# Substitutions in a minibinder for S-adenosyl-L-homocysteine hydrolase

The starting design is a 65-residue minibinder that lays a four-stranded sheet against helices of its target, S-adenosyl-L-homocysteine hydrolase from Sphingomonadales (possibly a single domain). Nothing here was measured: every structure and outcome comes from a prediction model.

Target: MGNFIKSTLAAAVLLAVPLNAAHAACWTETAISAAKVRDMETMLMVSALRCRASDPGILPAYNNFVRASRVALTQVNDTLRRQFADQGGLNGYDRYVTSIANRYGAGAEGLNCDDMSSILAAAQAERGSLAGLARLATAANVEPVLTGSRCALVVASRR

Starting design: DSYEFEFNGTTIIIYFNDNDDVFIFVEEPNGKGTVYRIRGDDDDDDFFDRIFSILFYIIFTIASR

Predicted starting complex, target first:
């Protein structure tokens, strides 16, 4: 009984949070690049899990990629956490990251396990370059969800 | 590290990534996957309790339908 009540209340609390998150910061180019890299990194993680039997080296390769890219990925995560400071803080960030993973739960449209292994190899070749990873994410057609307006569009639309 | 098992045709993978996060990946026979994330925080005593609570929830949900 208590678990179902907590789950229902947790969902209702998430819907009610708007009172405390009235100010969503716009998304800078740096934040958008971080979202691209985070989205691609998460796609590769889920794919490494989904493809571990068909592509036996993919999960070890993913682990090596994350280890080699730790500094860049930490910067990405810090940038994204700051983006959610006014959108539920750490809880909002956790929901955002979890939602990325679930978007890839059945794979990525048009990309099979061999494609994921190739993208992962390209990511490893960037050797932790944040700019390189962002360019790779763009080339792989990674389209992150932005939870607010782009700063440049907001500025350009002012009169 | 990862740990994999199957329950009622569904594959469950527990993945401990390098950032101390734990991901639980649940793949149904039709290929649909669901991901649960447990952030690795400093309250180590509660960390495994959270993992097992989510696993029990997953198994209970699978067993109910």
């Amino acid at each position: 009984m208590g678990n179902f009540i907590k789950s229902t209340l947790a969902a209702a609390v998430l819907l009610a949070v708007p009172l405390n998150a009235a100010h969503a910061a716009c998304w800078t180019e740096t934040a958008i690049s971080a979202a691209k890299v985070r989205d691609m990194e998460t796609m590769l993680m889920v794919s490494a899990l989904r493809c571990r039997a068909s592509d036996p080296g993919i999960l070890p390769a993913y682990n090596n990629f994350v280890r080699a890219s730790r500094v860049a990925l930490t910067q990405v995560n810090d940038t994204l956490r700051r983006q959610f400071a006014d959108q539920g803080g750490l809880n909002g960030y956790d929901r955002y990251v979890t939602s990325i993973a679930n978007r890839y739960g059945a794979g990525a449209e048009g990309l099979n396990c061999d494609d994921m292994s190739s993208i992962l190899a390209a990511a490893q070749a960037e050797r932790g370059s944040l700019a390189g990873l962002a360019r790779l994410a763009t080339a792989a057609n990674v389209e992150p969800v932005l939870t607010g307006s782009r700063c440049a569009l907001v500025v350009a639309s002012r009169r | 590290d990862s740990y994999e098992f199957e329950f009622n045709g569904t594959t469950i993978i527990i993945y401990f990534n390098d950032n101390d996060d734990v991901f639980i990946f649940v793949e149904e026979p039709n290929g649909k996957g669901t991901v649960y994330r447990i952030r690795g925080d400093d309250d180590d005593d509660d960390f495994f309790d959270r993992i097992f609570s989510i696993l029990f929830y997953i198994i209970f949900t699978i067993a109910s339908r």

The binder's Ile13, Tyr15, Phe23 and Phe25 cover a hydrophobic patch around target Met45 and Leu49. Around it, binder Glu4, Asp18 and Glu27 pair with target arginines, and binder Arg37 and Arg39 with target Asp94.

Each trial alters the parent sequence, meaning the best binder so far. Substituted residues always belong to the binder.

## Trial 1

What happens with histidine in place of Thr34 and lysine in place of Arg37?

Prediction: Binding is about unchanged. On strand 4, position 34 only grazes target Asn102 either way. Lysine preserves the salt bridge to target Asp94 and the packing on Val97, so it seems an adequate stand-in. The parent sequence stays.

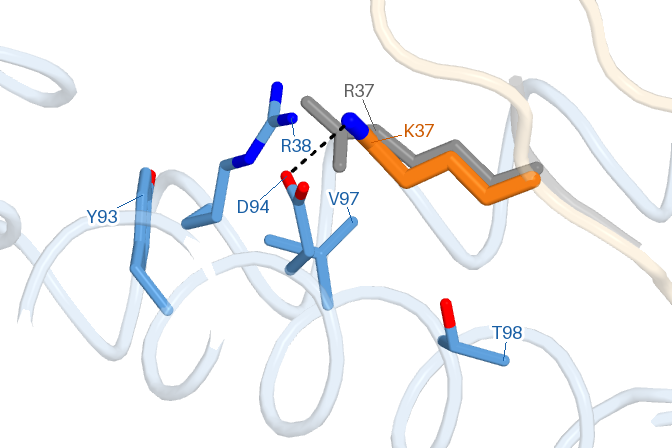
Lysine (orange) in place of Arg37 (gray), near target Arg38, Asp94 and Val97 (blue). In every panel, a dashed line is a polar contact in that particular model; a bond that most other predictions lack is treated as absent in the text.

## Trial 2

What about methionine in place of Glu4 and alanine in place of Arg37?

Prediction: This variant is predicted to bind far more weakly, with no reliable placement on the target. Neither new side chain is charged, so the salt bridges to target Arg52 and Asp94 cannot form. Either loss could be responsible.

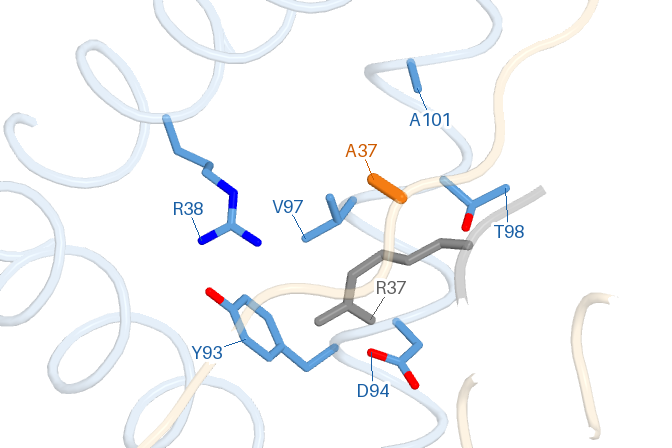
Alanine in place of Arg37, near target Asp94 and Val97.

## Trial 3

How does the binder fare with threonine in place of Ser2 and phenylalanine in place of Gly31?

Prediction: It is predicted to bind more weakly. Position 2 trades a hydrogen bond to target Arg52 for packing on Leu59. In a loop, Phe31 gains packing and a backbone hydrogen bond with target Arg50, while binder Glu27 switches from that arginine to Arg52. The new contacts apparently fail to repay those displaced.

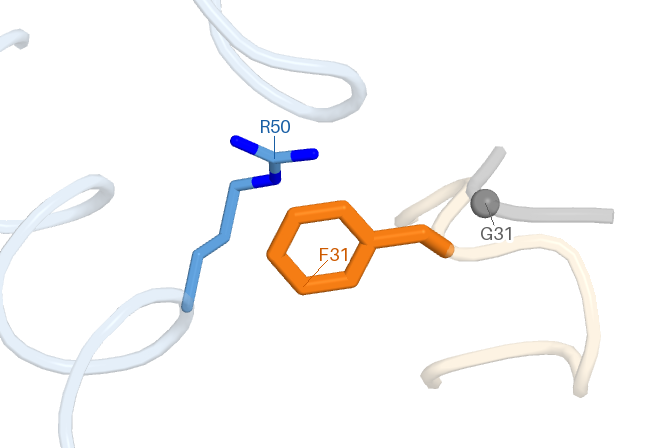
Phenylalanine in place of Gly31, beside target Arg50.

## Trial 4

What follows from isoleucine in place of Asn19 and tryptophan in place of Phe23?

Prediction: The design is predicted to bind more tightly and becomes the parent sequence. Loop residue Ile19 packs on target Val66 and Arg70, which asparagine only brushed. On strand 3, the larger ring keeps target Met45 and reaches Val97 and Ala101. Both plausibly bury more nonpolar surface. Binder Asn17 also gains a hydrogen bond to target Tyr62, and binder Glu27 a salt bridge to Arg52.

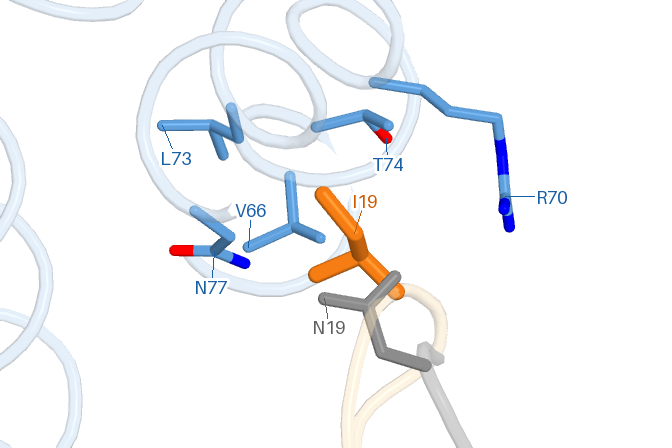
Isoleucine in place of Asn19, near target Val66, Arg70 and Leu73.

## Trial 5

What is the effect of aspartate in place of Glu4 and threonine in place of Tyr15?

Prediction: Much weaker binding is expected, and no dependable complex emerges. On strand 2, Tyr15 touched target Met45, Leu49, Leu59 and Tyr62 and hydrogen-bonded to Asn63. Threonine is probably too small to span that surface, though the shorter acid facing target Arg52 may contribute.

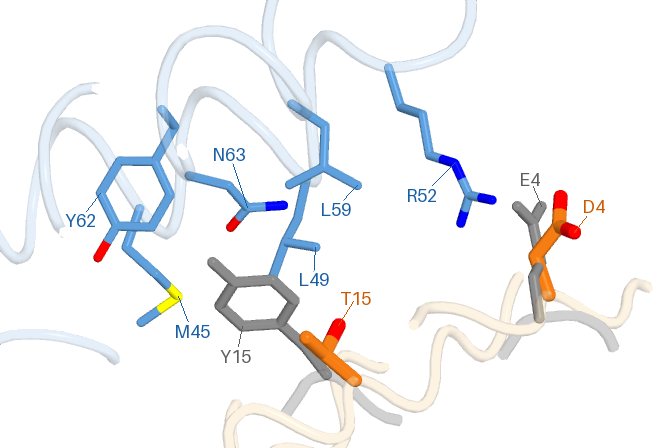
Threonine in place of Tyr15 and aspartate in place of Glu4, near target Leu49, Arg52 and Tyr62.

## Trial 6

And with alanine in place of Ile13 and phenylalanine in place of Tyr15?

Prediction: The pair is predicted to bind far more weakly. Alanine gives up strand 2's packing on target Leu49 and Arg52. Phenylalanine retains the ring contacts but lacks the hydroxyl that bonded to target Asn63. Both losses may matter.

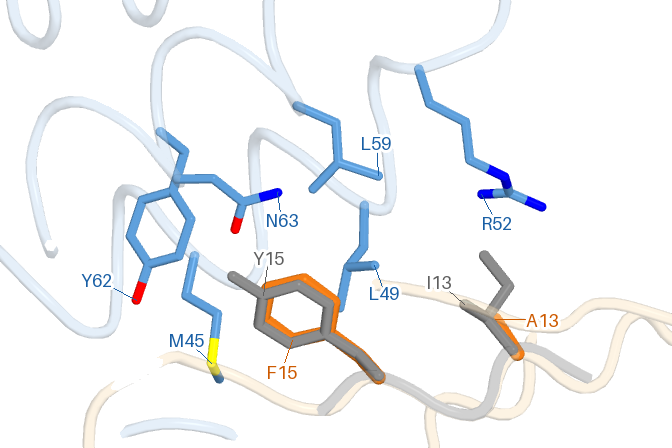
Phenylalanine in place of Tyr15 and alanine in place of Ile13, near target Leu49, Arg52 and Asn63.

## Trial 7

What comes of threonine in place of Tyr15 and lysine in place of Arg39?

Prediction: Predicted binding is far weaker. Thr15 only skims target Leu49, leaving the rest of tyrosine's footprint. Loop residue Lys39 still touches target Asp94 but loses the salt bridge and the packing on Leu90. Binder Asp20 also ends up near target Glu41, a possible repulsion.

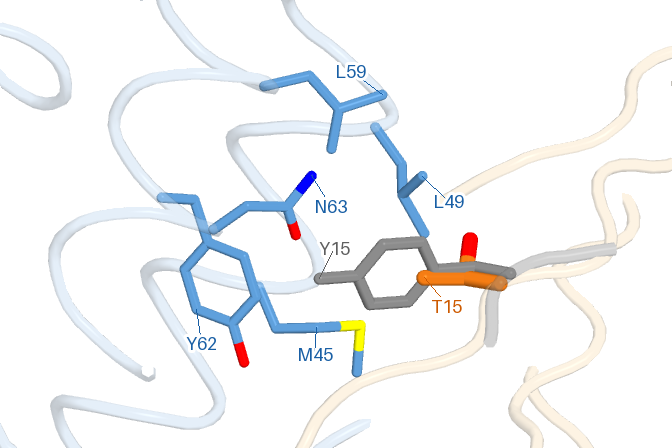
Threonine in place of Tyr15, near target Met45, Leu49 and Tyr62.

## Trial 8

What happens with valine in place of Ile13, leucine in place of Phe25 and glutamate in place of Arg39?

Prediction: This binder is predicted to bind more weakly. Leucine maintains contact with target Leu49 and Arg50, but the shorter valine hardly reaches Leu49 or Arg52. Glu39 puts a negative charge beside target Asp94, probably turning attraction into repulsion.

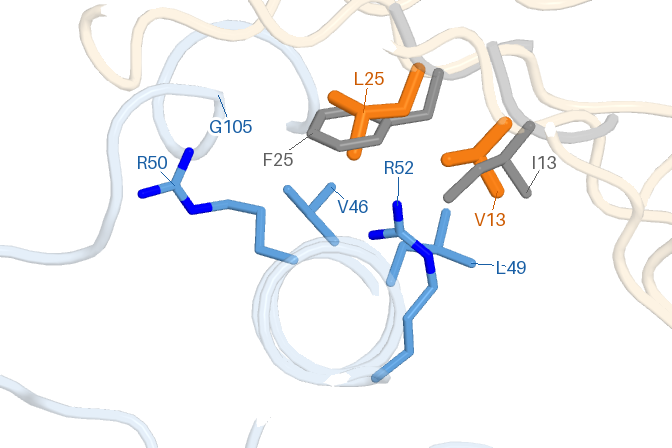
Leucine in place of Phe25 and valine in place of Ile13, near target Leu49, Arg50 and Arg52.

## Trial 9

How about phenylalanine in place of Ser2, leucine in place of Asn17 and serine in place of Gly33?

Prediction: The model expects much weaker binding and cannot place the binder with confidence. Ser2 had little contact to lose. Leucine cannot reproduce Asn17's hydrogen bond to target Tyr62, and a side chain at 33 might crowd the backbone pairing with target Gly105. The cause remains unresolved.

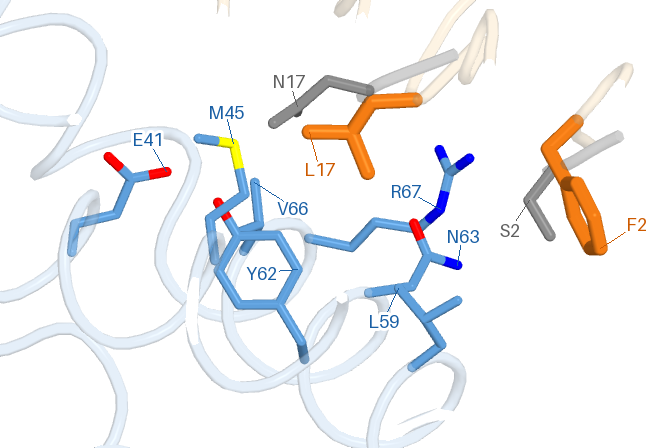
Leucine in place of Asn17 and phenylalanine in place of Ser2, near target Leu59 and Tyr62.

## Trial 10

What results from tyrosine in place of Phe25 and glutamine in place of Val35?

Prediction: The variant is predicted to bind far more weakly, without a trustworthy docked structure. Phe25 lay on target Leu49 and Arg50, and Val35 on Ala101. Both substitutions bring polar groups to mostly nonpolar contacts, but this trial cannot separate their effects.

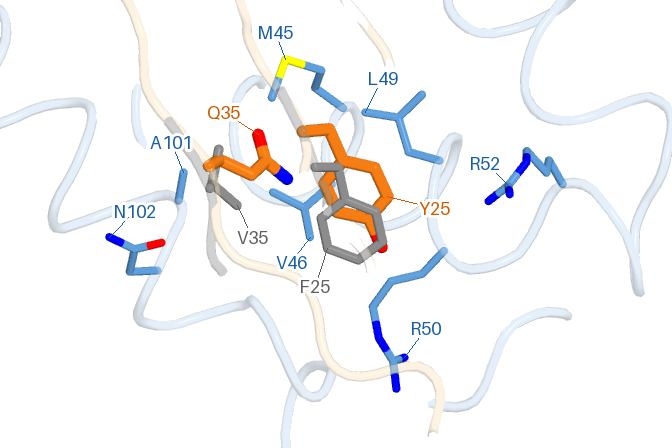
Glutamine in place of Val35 and tyrosine in place of Phe25, near target Leu49, Arg50 and Ala101.

## Trial 11

What about lysine in place of Ile13 and serine in place of Arg37?

Prediction: Computed binding is far weaker, with no convincing complex. Lysine brings a positive charge to a spot that packed on target Leu49 and Arg52, while serine cannot form a salt bridge with Asp94. Either mismatch could explain the result.

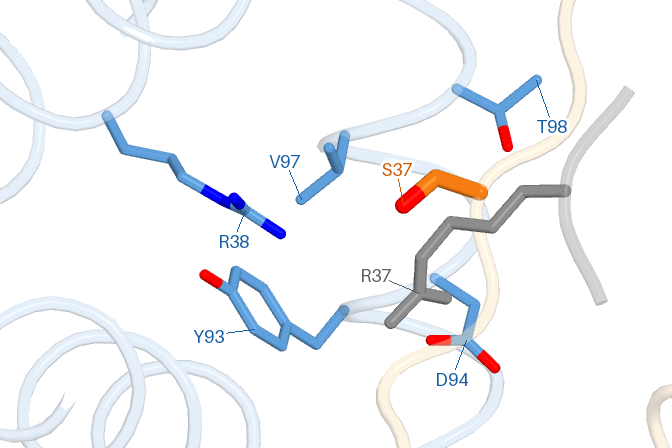
Serine in place of Arg37, near target Asp94 and Val97.

## Trial 12

What is the outcome with glutamine in place of Glu4 and aspartate in place of Glu27?

Prediction: The design is predicted to bind about as tightly as the parent sequence, which stays. Gln4 holds target Arg52 by a hydrogen bond instead of a salt bridge, and the shorter Asp27 loses its bridges to Arg50 and Arg52. These exposed charge pairs appear dispensable.

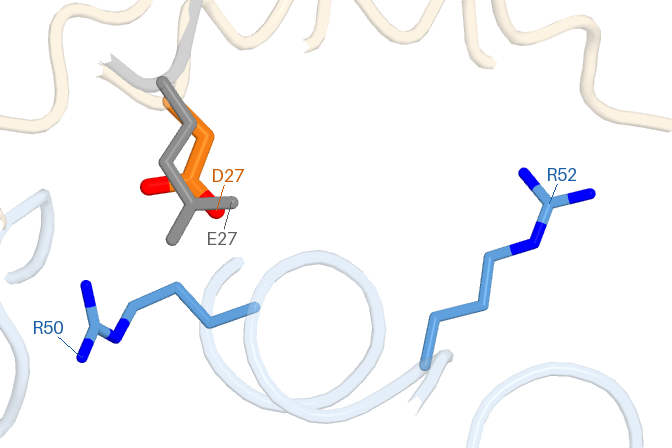
Aspartate in place of Glu27, near target Arg50 and Arg52.

## Trial 13

What follows from aspartate in place of Glu4 and lysine in place of Arg39?

Prediction: Weaker binding is predicted, although both charges are conserved. Asp4 keeps the salt bridge to target Arg52 but not the packing. Lys39 leaves target Leu90 and Asp94 for a hydrogen bond to Asn91. Side-chain reach and shape seem to matter alongside charge.

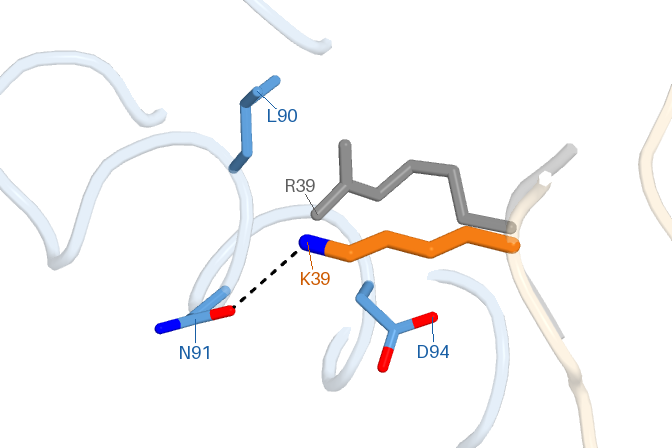
Lysine in place of Arg39, near target Leu90, Asn91 and Asp94.

## Trial 14

How does the binder fare with phenylalanine in place of Trp23 and histidine in place of Val35?

Prediction: It is predicted to bind far more weakly. Phenylalanine touches the same target residues as tryptophan, and histidine adds packing on target Val46 and a hydrogen bond to Asn102, so local contacts do not explain the drop. Elsewhere, binder Tyr15 loses target Leu59 and binder Asn17 loses target Tyr62, perhaps reflecting a shifted fit.

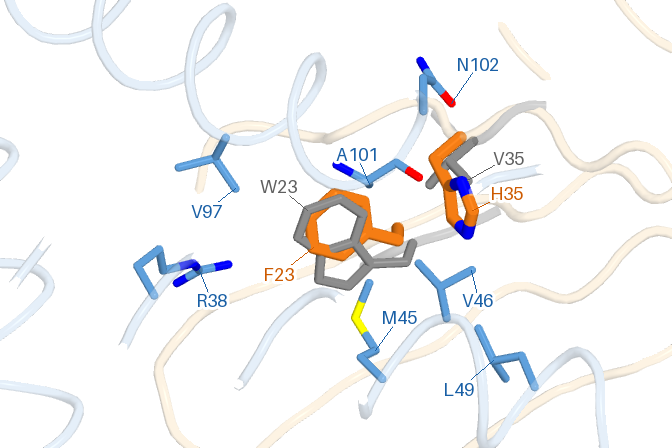
Histidine in place of Val35 and phenylalanine in place of Trp23, near target Met45, Val46 and Ala101.

## Trial 15

What happens with histidine in place of Asn17 and leucine in place of Val35?

Prediction: This pair is predicted to bind more tightly and is carried forward. His17 keeps the hydrogen bond to target Tyr62 and adds packing on it and Met45. Leu35 extends from target Ala101 to Val46 and Asn102, retaining the backbone hydrogen bond. The added packing, nonpolar at 35, seems to outweigh binder Asp18's lost salt bridge to target Arg67.

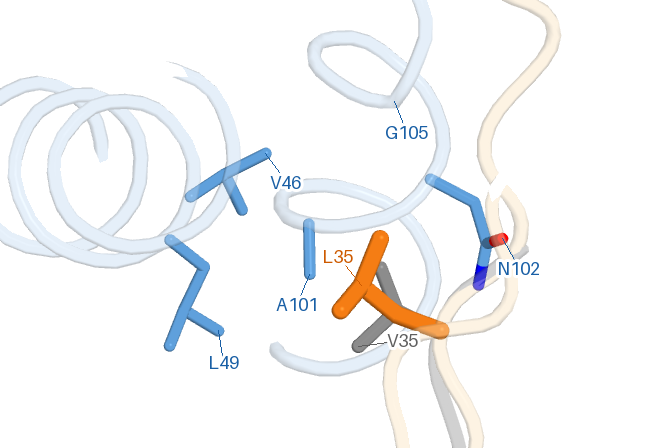
Leucine in place of Val35, near target Val46, Ala101 and Asn102.

## Trial 16

What comes of proline in place of Asp18, tyrosine in place of Phe25 and lysine in place of Asn30?

Prediction: Tighter binding is expected, and all three enter the parent sequence. Asp18 had no stable contact left, whereas proline packs on target Asn63 and Val66 and makes a backbone hydrogen bond to Arg70. Binder His17 gains a hydrogen bond to target Glu41, suggesting a better-seated loop. Position 30 stays clear of the target. Tyr25 keeps target Leu49 and Arg50, which casts suspicion on the glutamine in trial 10.

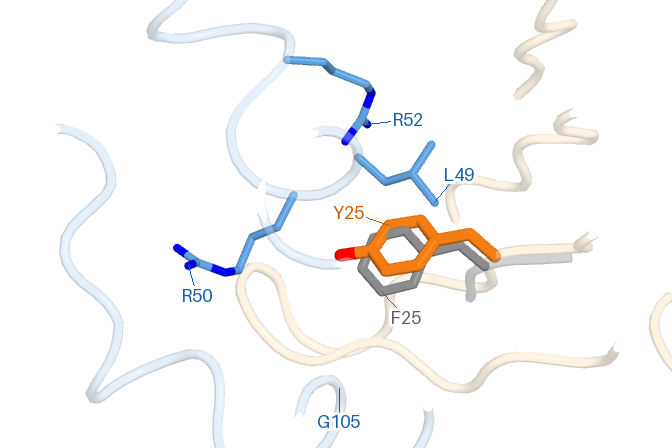
Tyrosine in place of Phe25, near target Leu49 and Arg50.

## Trial 17

What is the effect of alanine in place of Asp21 and glutamate in place of Phe56?

Prediction: Binding hardly changes, and the parent sequence stays. Loop residue Asp21 only brushed target Arg38, and alanine makes no lasting contact, though binder Asp20 now pairs with that arginine. Position 56, on the binder's helix, lies outside the interface.

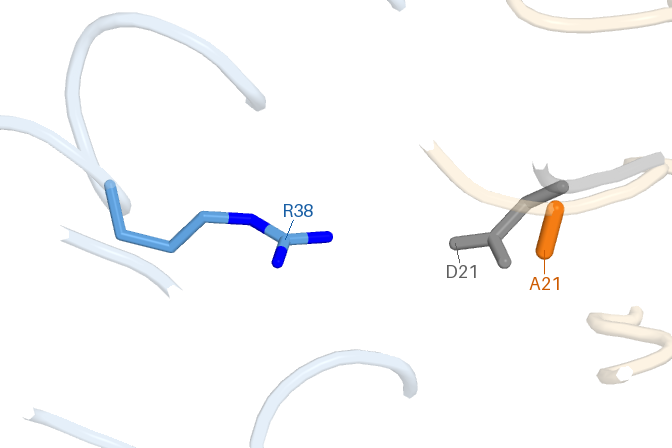
Alanine in place of Asp21, near target Arg38.

## Trial 18

What about tyrosine in place of Phe7, valine in place of Thr11 and arginine in place of Phe60?

Prediction: The variant is expected to bind about equally well and is not kept. Positions 7 and 60 make no stable target contact, and 11 only grazes target Arg52 before and after, which probably explains the indifference.

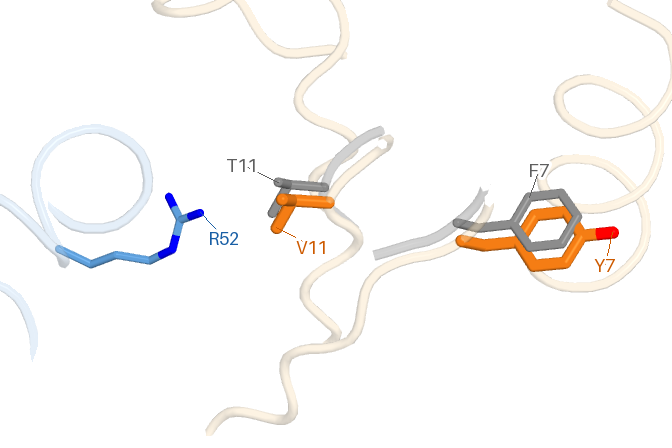
Valine in place of Thr11 and tyrosine in place of Phe7, with target Arg52.

## Trial 19

What results from phenylalanine in place of Tyr15, proline in place of Leu35 and tyrosine in place of Arg39?

Prediction: The design is predicted to bind more weakly. Phe15 loses the hydrogen bond to target Asn63. Proline, lacking a backbone NH, loses the bond to target Asn102, along with packing on Val46. Tyr39 exchanges the salt bridge to target Asp94 for packing and a hydrogen bond to Asn91. Any of these could contribute.

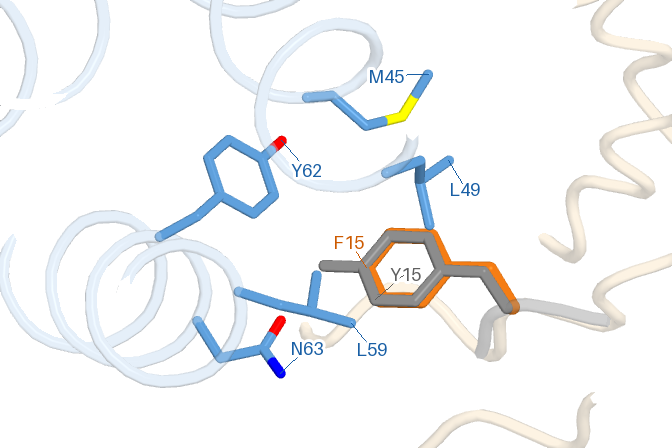
Phenylalanine in place of Tyr15, near target Leu49, Tyr62 and Asn63.

## What does this target want from a binder?

The best design comes from trial 16 and includes the substitutions from trials 4 and 15. It is predicted to bind far more tightly than the start, through a confidently modelled interface.

Final design: DSYEFEFNGTTIIIYFHPIDDVWIYVEEPKGKGTLYRIRGDDDDDDFFDRIFSILFYIIFTIASR

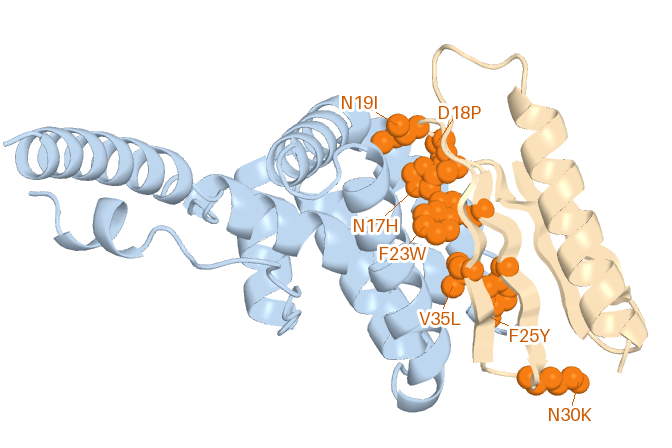
The final complex, with the target pale blue, the binder pale orange and side chains that differ from the start as orange spheres.

Because substitutions came in groups, individual preferences are inferred. The predictions favor broad coverage of target Met45, Leu49 and Ala101, using binder Tyr15 with its hydrogen bond to target Asn63, tryptophan at 23, an aromatic ring at 25 and leucine at 35, with isoleucine at 13 alongside. They also favor the binder's His17, Pro18 and Ile19 loop against target Tyr62 and Val66, and Gly33 beside target Gly105.

At the edges, they favor arginine or lysine at binder position 37 and arginine at 39, both facing target Asp94, and glutamate or glutamine at 4, facing target Arg52. They argue against smaller side chains at binder positions 13, 15 and 37, positive charge at 13, polar residues or proline at 35, and an acid at 39.